# A helical minibinder against a Synergistales cupin domain

The target was a Cupin 2 conserved barrel domain protein from Synergistales, and the sequence used may represent one domain of it.

Target sequence: MIRKFHDMTPVRRENLQGGDGGSWNRYAIAPHDDLDGSHFRMIGTIRLDPGASVGEHEHLTNEELYVIMEGEGLYTEDGVEHKVSPGDMLVLQRGHSHSIRNVGKGHLTFLAVIVD

Starting sequence of the 65-residue minibinder: SPEEEILDLYAELFERAIEFVQEIAEARAEGSEGARRRGRRATERFARFVRSLLRRLEEVKRRAQ

Predicted structure:
């Protein structure tokens, strides 16, 4: 499957997972897309506004990869905080919880992939 | 154009991320020590790719200023 990034219209999201503020998201595979036979649940970029966050949430049946592309973030996994910056890869396995906050002055941009 | 180059780099990232996630899923399904080593190597390769891609992206952005 080939998806061109410039064909992915940015979508505004507010209070992701109960977090603060909002983001602009671009999806190759959006949440709730019907991809029968695929293990991918979401593939996209999330561009968080300054001060915004993806709220703390648990992954019961899937895993999530973040790849930090731009900006500075505070990533919390199972209650433990980590500063994150471009090039960092963050993997959350099943049964764990995480959140991420933009603590920089610009946008915090990261790739997000969810797989069963 | 610089905009098209940026979009091509993001597309490359998506394609390689899909391949990486599939490699990890296959390694975990197998579960052997050999599979875990292959998974670690795949992770290292993807990490190097991400760092290289980010440098290329910054170069394109700098050229477009």

The site lay mostly on the target's β-strands, which presented nonpolar side chains such as Ile43, Leu65, Val67, Met69, Met89, Leu111 and Val115, along with polar Thr45 and acidic Glu63 and Glu70. Loops contributed Lys4, Phe40 and Pro86, and a helical stretch near the N-terminus supplied Phe5 and His6.

All structures and binding effects described here were predicted by a model, and experiments might show something different.

Each variant carried one replacement in the binder and was compared with its parent, the best design up to that point. The first parent was the starting design, whose two helices could not be placed on the target with confidence.

## 1. Val21Ile

Val21Ile, in the binder's first helix, was predicted to bind worse than the parent. Isoleucine kept the β-branching and nonpolar character of valine while adding one carbon. Neither design had a dependable position on the target, so the cost of this small enlargement could not be traced to a contact. Val21 was retained.

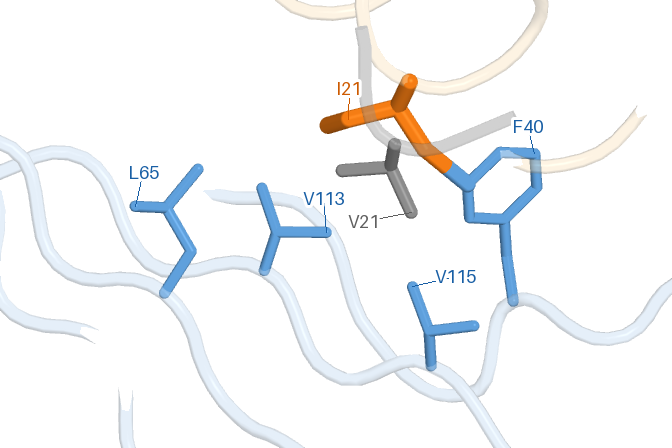
Val21Ile, with the old side chain in gray, the new one in orange, and target residues Phe40, Leu65, Val113 and Val115 in blue. Only one of the repeated predictions is pictured each time, with dashes for its possible hydrogen bonds; the text counts only contacts that most of the models share.

## 2. Phe14Arg

The predicted effect of Phe14Arg was negative, and the replacement was set aside. It exchanged an aromatic ring on the first helix for a long, flexible cation. Burying a charge is expensive, so arginine may have been a poor substitute at a position suited to a ring. With both poses uncertain, this inference rested on chemistry alone.

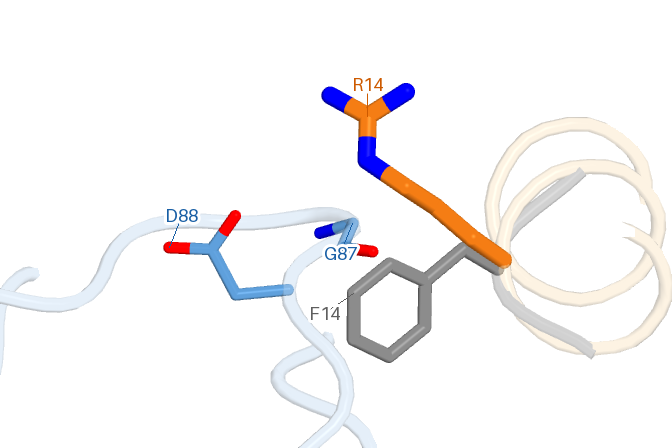
Phe14Arg with target Gly87 and Asp88, the old binder superimposed on the new pose.

## 3. Ala17Asp

With Ala17Asp, also in the first helix, the design was predicted to bind worse. Alanine is small and favors helices, whereas aspartate is a poorer helix former whose carboxylate needs water or a polar partner. Either difference could have mattered, but neither complex was modelled firmly enough to decide. The parent kept Ala17.

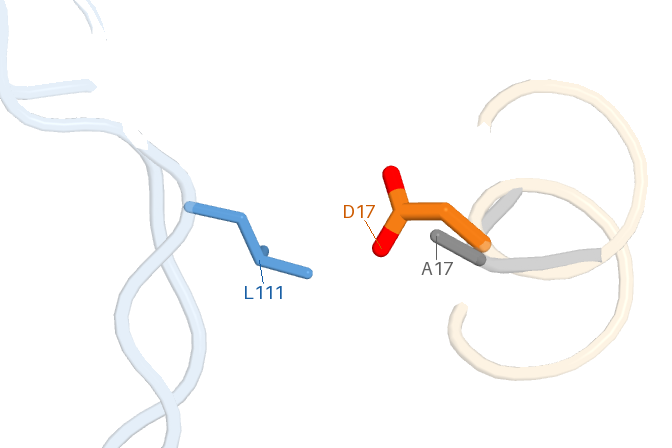
Ala17Asp with target Leu111, the old binder overlaid on the new pose.

## 4. Phe46Ser

In the second helix, Phe46Ser had a negative predicted effect and was not carried forward. A large hydrophobic side chain gave way to a small hydroxyl-bearing one, plausibly leaving less surface to bury. No reliable contacts were available for either the parent or the variant.

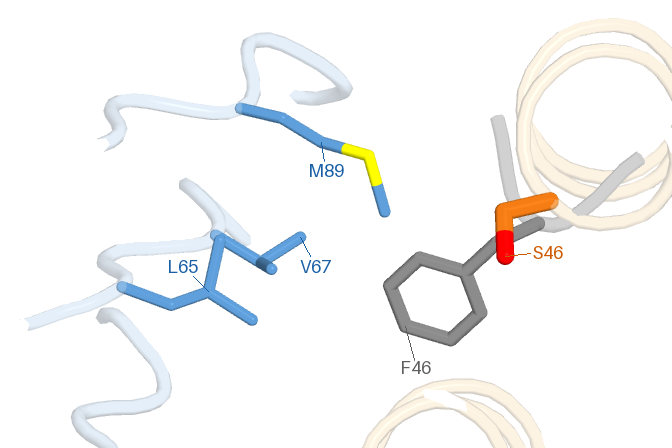
Phe46Ser, shown with target Leu65, Val67 and Met89.

## 5. Gln22Tyr

The Gln22Tyr variant was predicted to bind worse, so glutamine stayed. The replacement put a bulky, rigid phenol where the first helix had carried a flexible amide. The binder's placement was unresolved before and after, which left the result without a structural explanation.

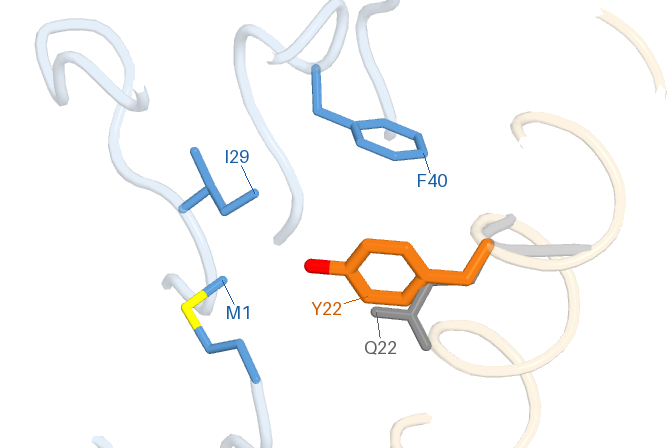
Gln22Tyr with target Met1, Ile29 and Phe40, the old binder superimposed on the new pose.

## 6. Phe46Tyr

For Phe46Tyr, the predicted effect was negative. This replacement preserved the ring on the second helix and added only a hydroxyl. Taken with the serine variant, it suggested that position 46 preferred a wholly nonpolar side chain, although neither parent nor variant gave a pose trustworthy enough to show why. Phe46 remained.

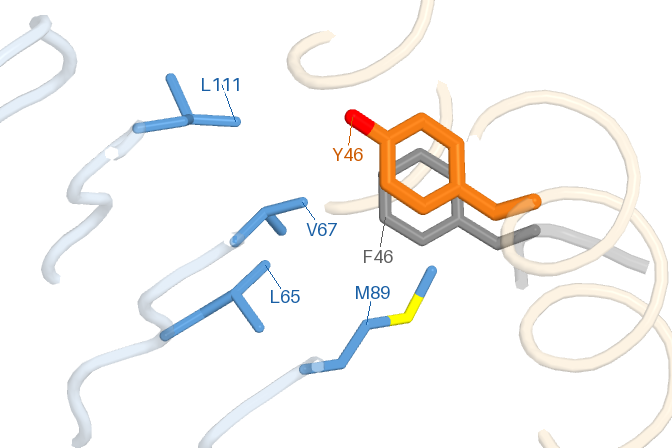
Phe46Tyr, shown with target Leu65, Val67, Met89 and Leu111.

## 7. Ala11Asp

Ala11Asp was predicted to bind far better and became the new parent. Where the alanine design had lacked a well-defined position, this variant was placed with confidence. Asp11, on the first helix, lay against target Lys4 and Phe5 and formed a hydrogen bond to the backbone of Phe5.

Backbone NH groups at the start of a helix often lack partners, and a short carboxylate side chain is well suited to accept a bond from them. Such a directional interaction, perhaps helped by the positive charge of Lys4, may have fixed the binder's register on the target.

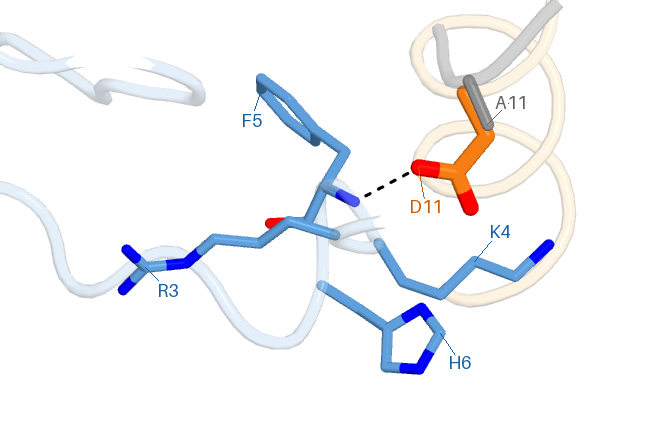
Ala11Asp, shown with target Arg3, Lys4, Phe5 and His6.

## 8. Phe14Tyr

The predicted effect of Phe14Tyr was roughly neutral. In the parent, binder Phe14 nestled among target Phe5, Met8, Ala28, Ile43, Gly44, Thr45 and Leu111. Tyrosine kept these neighbors except Ile43, and added hydrogen bonds to the backbones of target Arg26 and Thr45 and to the Thr45 side chain.

A hydroxyl must give up water to enter an interface, so the new bonds may only have repaid that cost and the lost contact. Phenylalanine was kept.

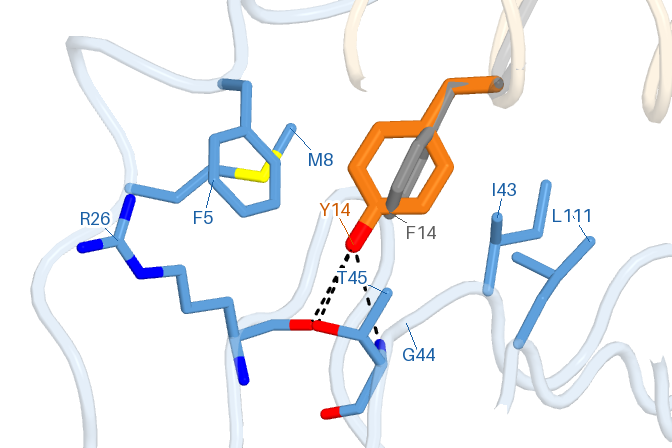
Phe14Tyr, shown with target Phe5, Met8, Arg26, Ile43, Gly44, Thr45 and Leu111.

## 9. Phe46Ser

Made this time in the parent carrying Asp11, Phe46Ser was predicted to bind far worse and was rejected. The phenyl ring had rested on target Val67 and Met89, and with serine the binder could no longer be placed reliably. The ring probably anchored the second helix to this nonpolar part of the sheet, a role too large for serine to fill.

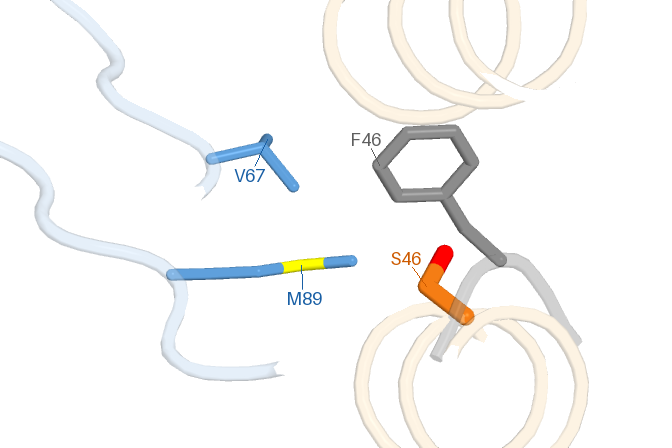
Phe46Ser, shown with target Val67 and Met89.

## 10. Leu54Val

Leu54Val had a large positive predicted effect, and it joined Asp11 in the parent. Leucine and valine at this second-helix position touched the same target residues, Met69 and Pro86. The gains appeared elsewhere: binder Tyr10 formed a hydrogen bond to target Glu70, binder Val50 met target Gly87, and binder Leu53 reached target Met69.

One reading was that the longer leucine had propped the binder away from the surface. Valine would have preserved the nonpolar contact while letting both helices settle more closely.

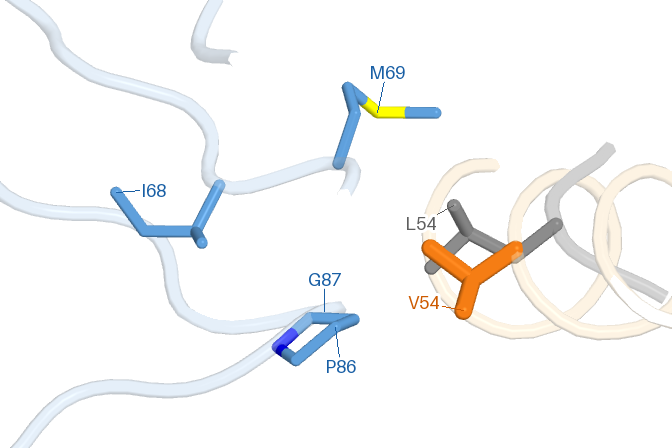
Leu54Val, shown with target Ile68, Met69, Pro86 and Gly87.

## 11. Leu7Val

Leu7Val was predicted to bind about as well as the parent and was not adopted. Near the start of the first helix, both side chains lay against target Phe5 and His6. Shortening leucine brought no new contacts here, which suggested that its extra carbon had been neither an obstacle nor much of a help.

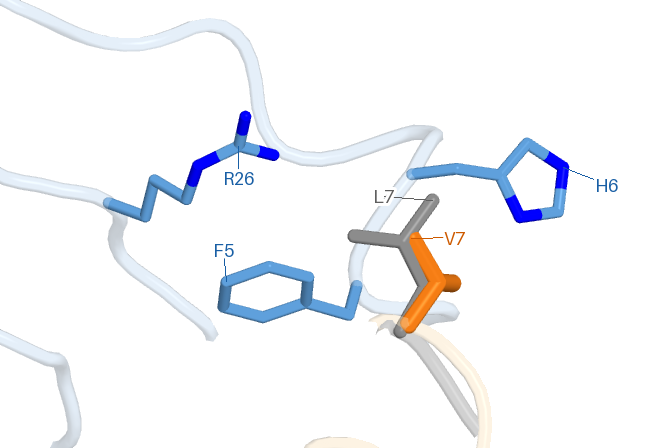
Leu7Val, shown with target Phe5, His6 and Arg26.

## 12. Arg28Pro

The predicted effect of Arg28Pro was negative. Late in the first helix, arginine had formed a salt bridge with target Glu63. Proline made no lasting contact with the target, and binder Val21 also lost touch with target Val115.

Besides removing the charge pair, proline lacked the backbone NH needed for helical hydrogen bonding, so it may have distorted this end of the helix. The variant could not separate these effects. Arg28 was retained.

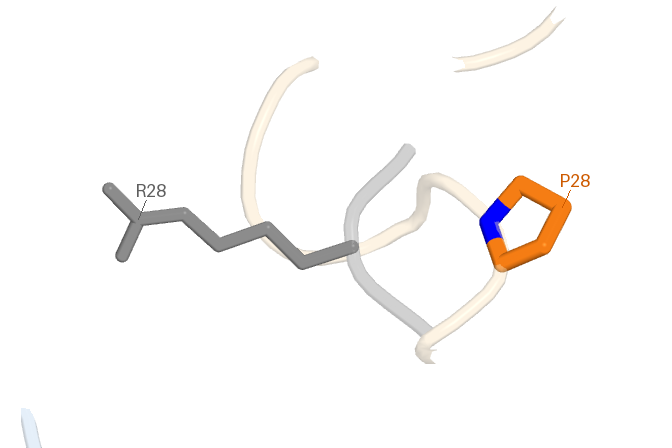
Arg28Pro, with the old binder overlaid on the new pose and no target residue near enough to be drawn.

## 13. Tyr10Gln

The variant carrying Tyr10Gln was predicted to bind far worse. From the first helix, tyrosine had contacted target Phe5, Thr45, Met69 and Thr109 while hydrogen-bonding to Glu70. With glutamine, the pose of the whole binder became uncertain.

Glutamine can also donate hydrogen bonds, but it presumably lacked the reach and the broad, flat surface with which tyrosine had served both polar and nonpolar partners. Tyr10 stayed in the parent.

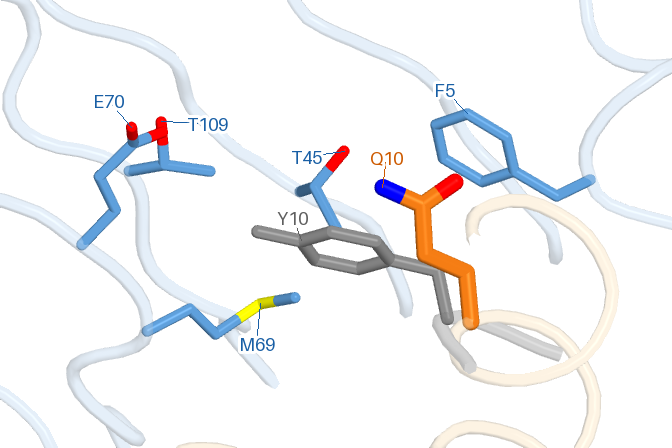
Tyr10Gln, shown with target Phe5, Thr45, Met69, Glu70 and Thr109.

## 14. Leu7Asp

Leu7Asp was predicted to bind better and was carried forward with Asp11 and Val54. Aspartate touched target Phe5 and His6, just as leucine had. Binder Asp11 lost its packing contact with Phe5 but kept its hydrogen bond to that residue's backbone.

These contacts did not explain the gain. A more polar side chain may have suited the neighborhood of target His6, but no new hydrogen bond or salt bridge appeared.

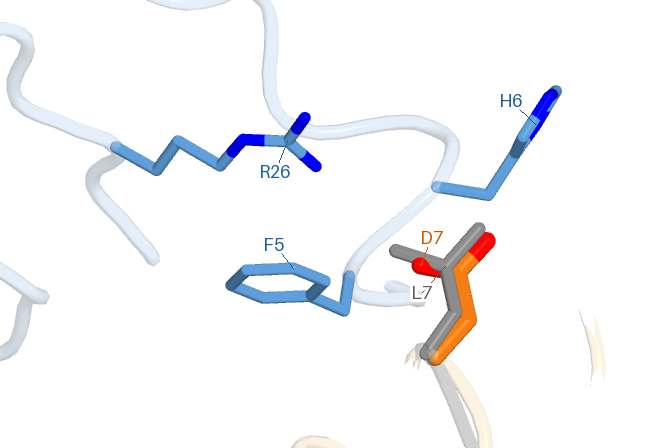
Leu7Asp, shown with target Phe5, His6 and Arg26.

## 15. Gln22Asn

Gln22Asn left predicted binding about the same, and the parent was unchanged. Both amides reached from the first helix to Phe40 in a target loop. The contact survived the removal of a methylene group, so it apparently did not depend on an exact side-chain length.

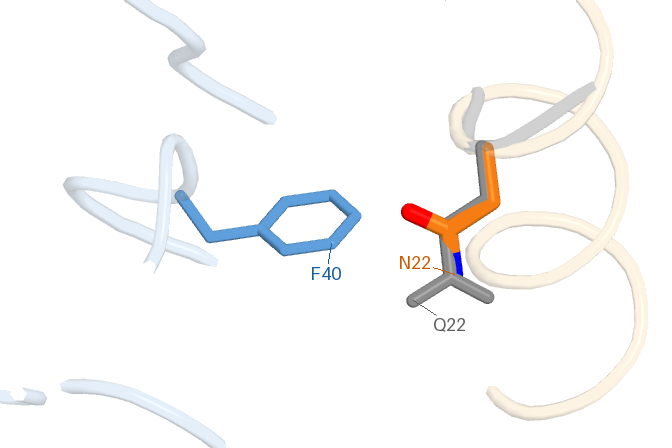
Gln22Asn, shown with target Phe40.

## 16. Leu13Phe

For Leu13Phe, the predicted effect was strongly negative. Leucine on the first helix had fitted against target Met69 and Leu111, and phenylalanine kept both while extending to Val67. Elsewhere, however, binder Asp7 parted from target Phe5, and binder Phe20 lost target Leu65 and Met89.

Losses on both sides of the replacement suggested that the larger ring acted as a wedge, gaining a local contact at the expense of the helix's overall fit. Leu13 was kept.

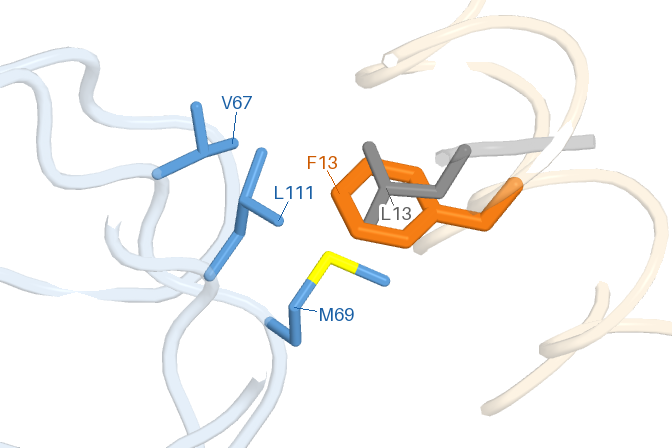
Leu13Phe, shown with target Val67, Met69 and Leu111.

## 17. Gln22Arg

The predicted effect of Gln22Arg was essentially neutral, so glutamine remained. Arginine lay against target Phe40 as glutamine and asparagine had, and its charge found no salt-bridge partner. The position seemed to accept varied nonaromatic polar side chains. Tyrosine had fared worse there, though in a different parent with an uncertain pose.

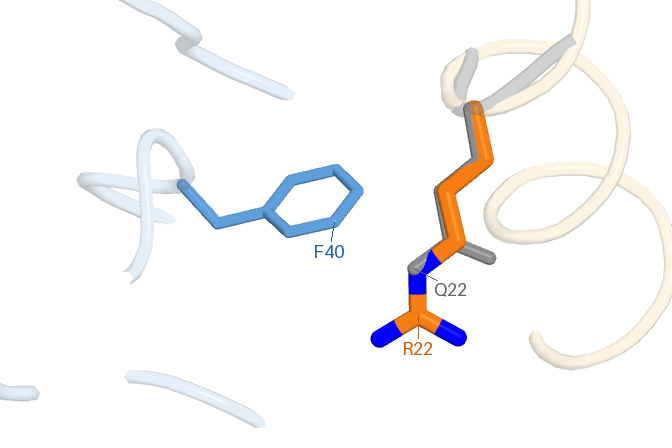
Gln22Arg, shown with target Phe40.

## 18. Asp7Tyr

Asp7Tyr was predicted to bind about as well as the parent, which kept Asp7. The phenol contacted the same target residues, Phe5 and His6. Because uncharged tyrosine matched aspartate, neither negative charge nor small size seemed necessary at position 7. Both offered a polar group that leucine and valine lacked, a possible but unproven basis for the preference.

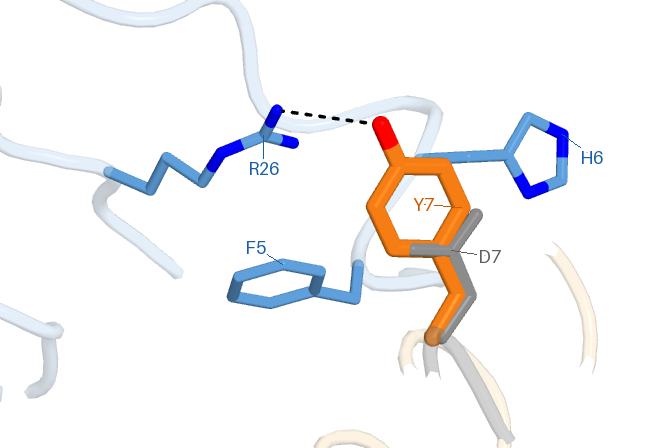
Asp7Tyr, shown with target Phe5, His6 and Arg26.

## 19. Ile6Arg

Ile6Arg had little predicted effect and was not taken up. Isoleucine, early in the first helix, had made no persistent contact with the target. Arginine brought a positive charge near that of target Arg26, without an evident penalty. Its flexibility, together with screening by water, may have softened the repulsion.

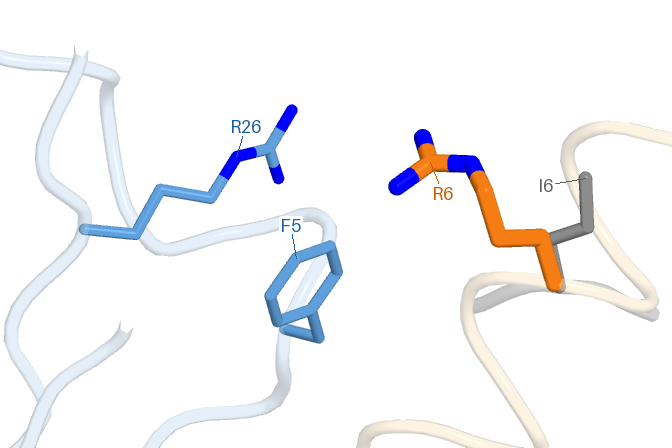
Ile6Arg, shown with target Phe5 and Arg26.

## The resulting design

The best design of the series was variant 14, which carried Leu7Asp + Ala11Asp + Leu54Val. It was predicted to bind far better than the starting design, and its interface was modelled with confidence.

Final sequence: SPEEEIDDLYDELFERAIEFVQEIAEARAEGSEGARRRGRRATERFARFVRSLVRRLEEVKRRAQ

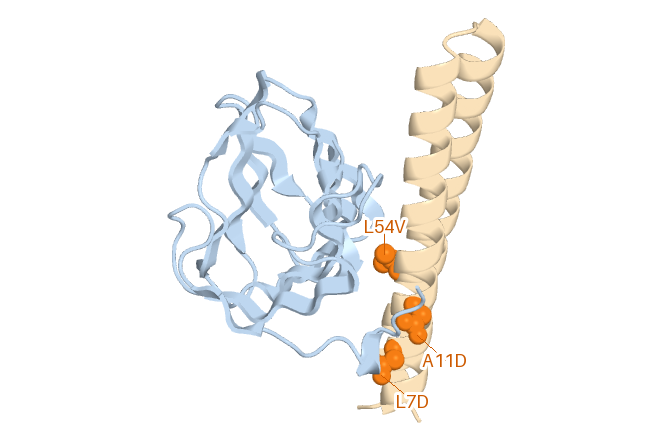
The whole final complex, with the target in pale blue, the binder in pale orange, and the side chains of Leu7Asp + Ala11Asp + Leu54Val as orange spheres.

## What the predictions favored

The predictions favored a binder that covered the target's nonpolar sheet with aromatic side chains at positions 10, 14 and 46. Position 10 suited tyrosine, whose hydroxyl reached target Glu70. Position 14 accepted phenylalanine or tyrosine, whereas position 46, over target Val67 and Met89, preferred phenylalanine. Binder Ile18, Phe20, Val21, Val50 and Leu53 extended this hydrophobic face, though of these only Val21 was varied.

The favored polar residues were Asp11, bonded to the backbone of target Phe5, and Arg28, paired with target Glu63. Binder Lys61 also formed a salt bridge with target Glu70, but its contribution was not tested. Position 7 did best with aspartate or tyrosine, position 22 tolerated glutamine, asparagine or arginine, and position 6 took isoleucine or arginine about equally well.

Modest aliphatic side chains were preferred at several positions: valine over leucine at 54, leucine over phenylalanine at 13 and, in the starting design, valine over isoleucine at 21. Besides extra bulk at those positions, the predictions argued against removing the rings at 10 and 46, placing arginine at 14 or aspartate at 17, introducing tyrosine at 22 or 46, and putting proline at 28.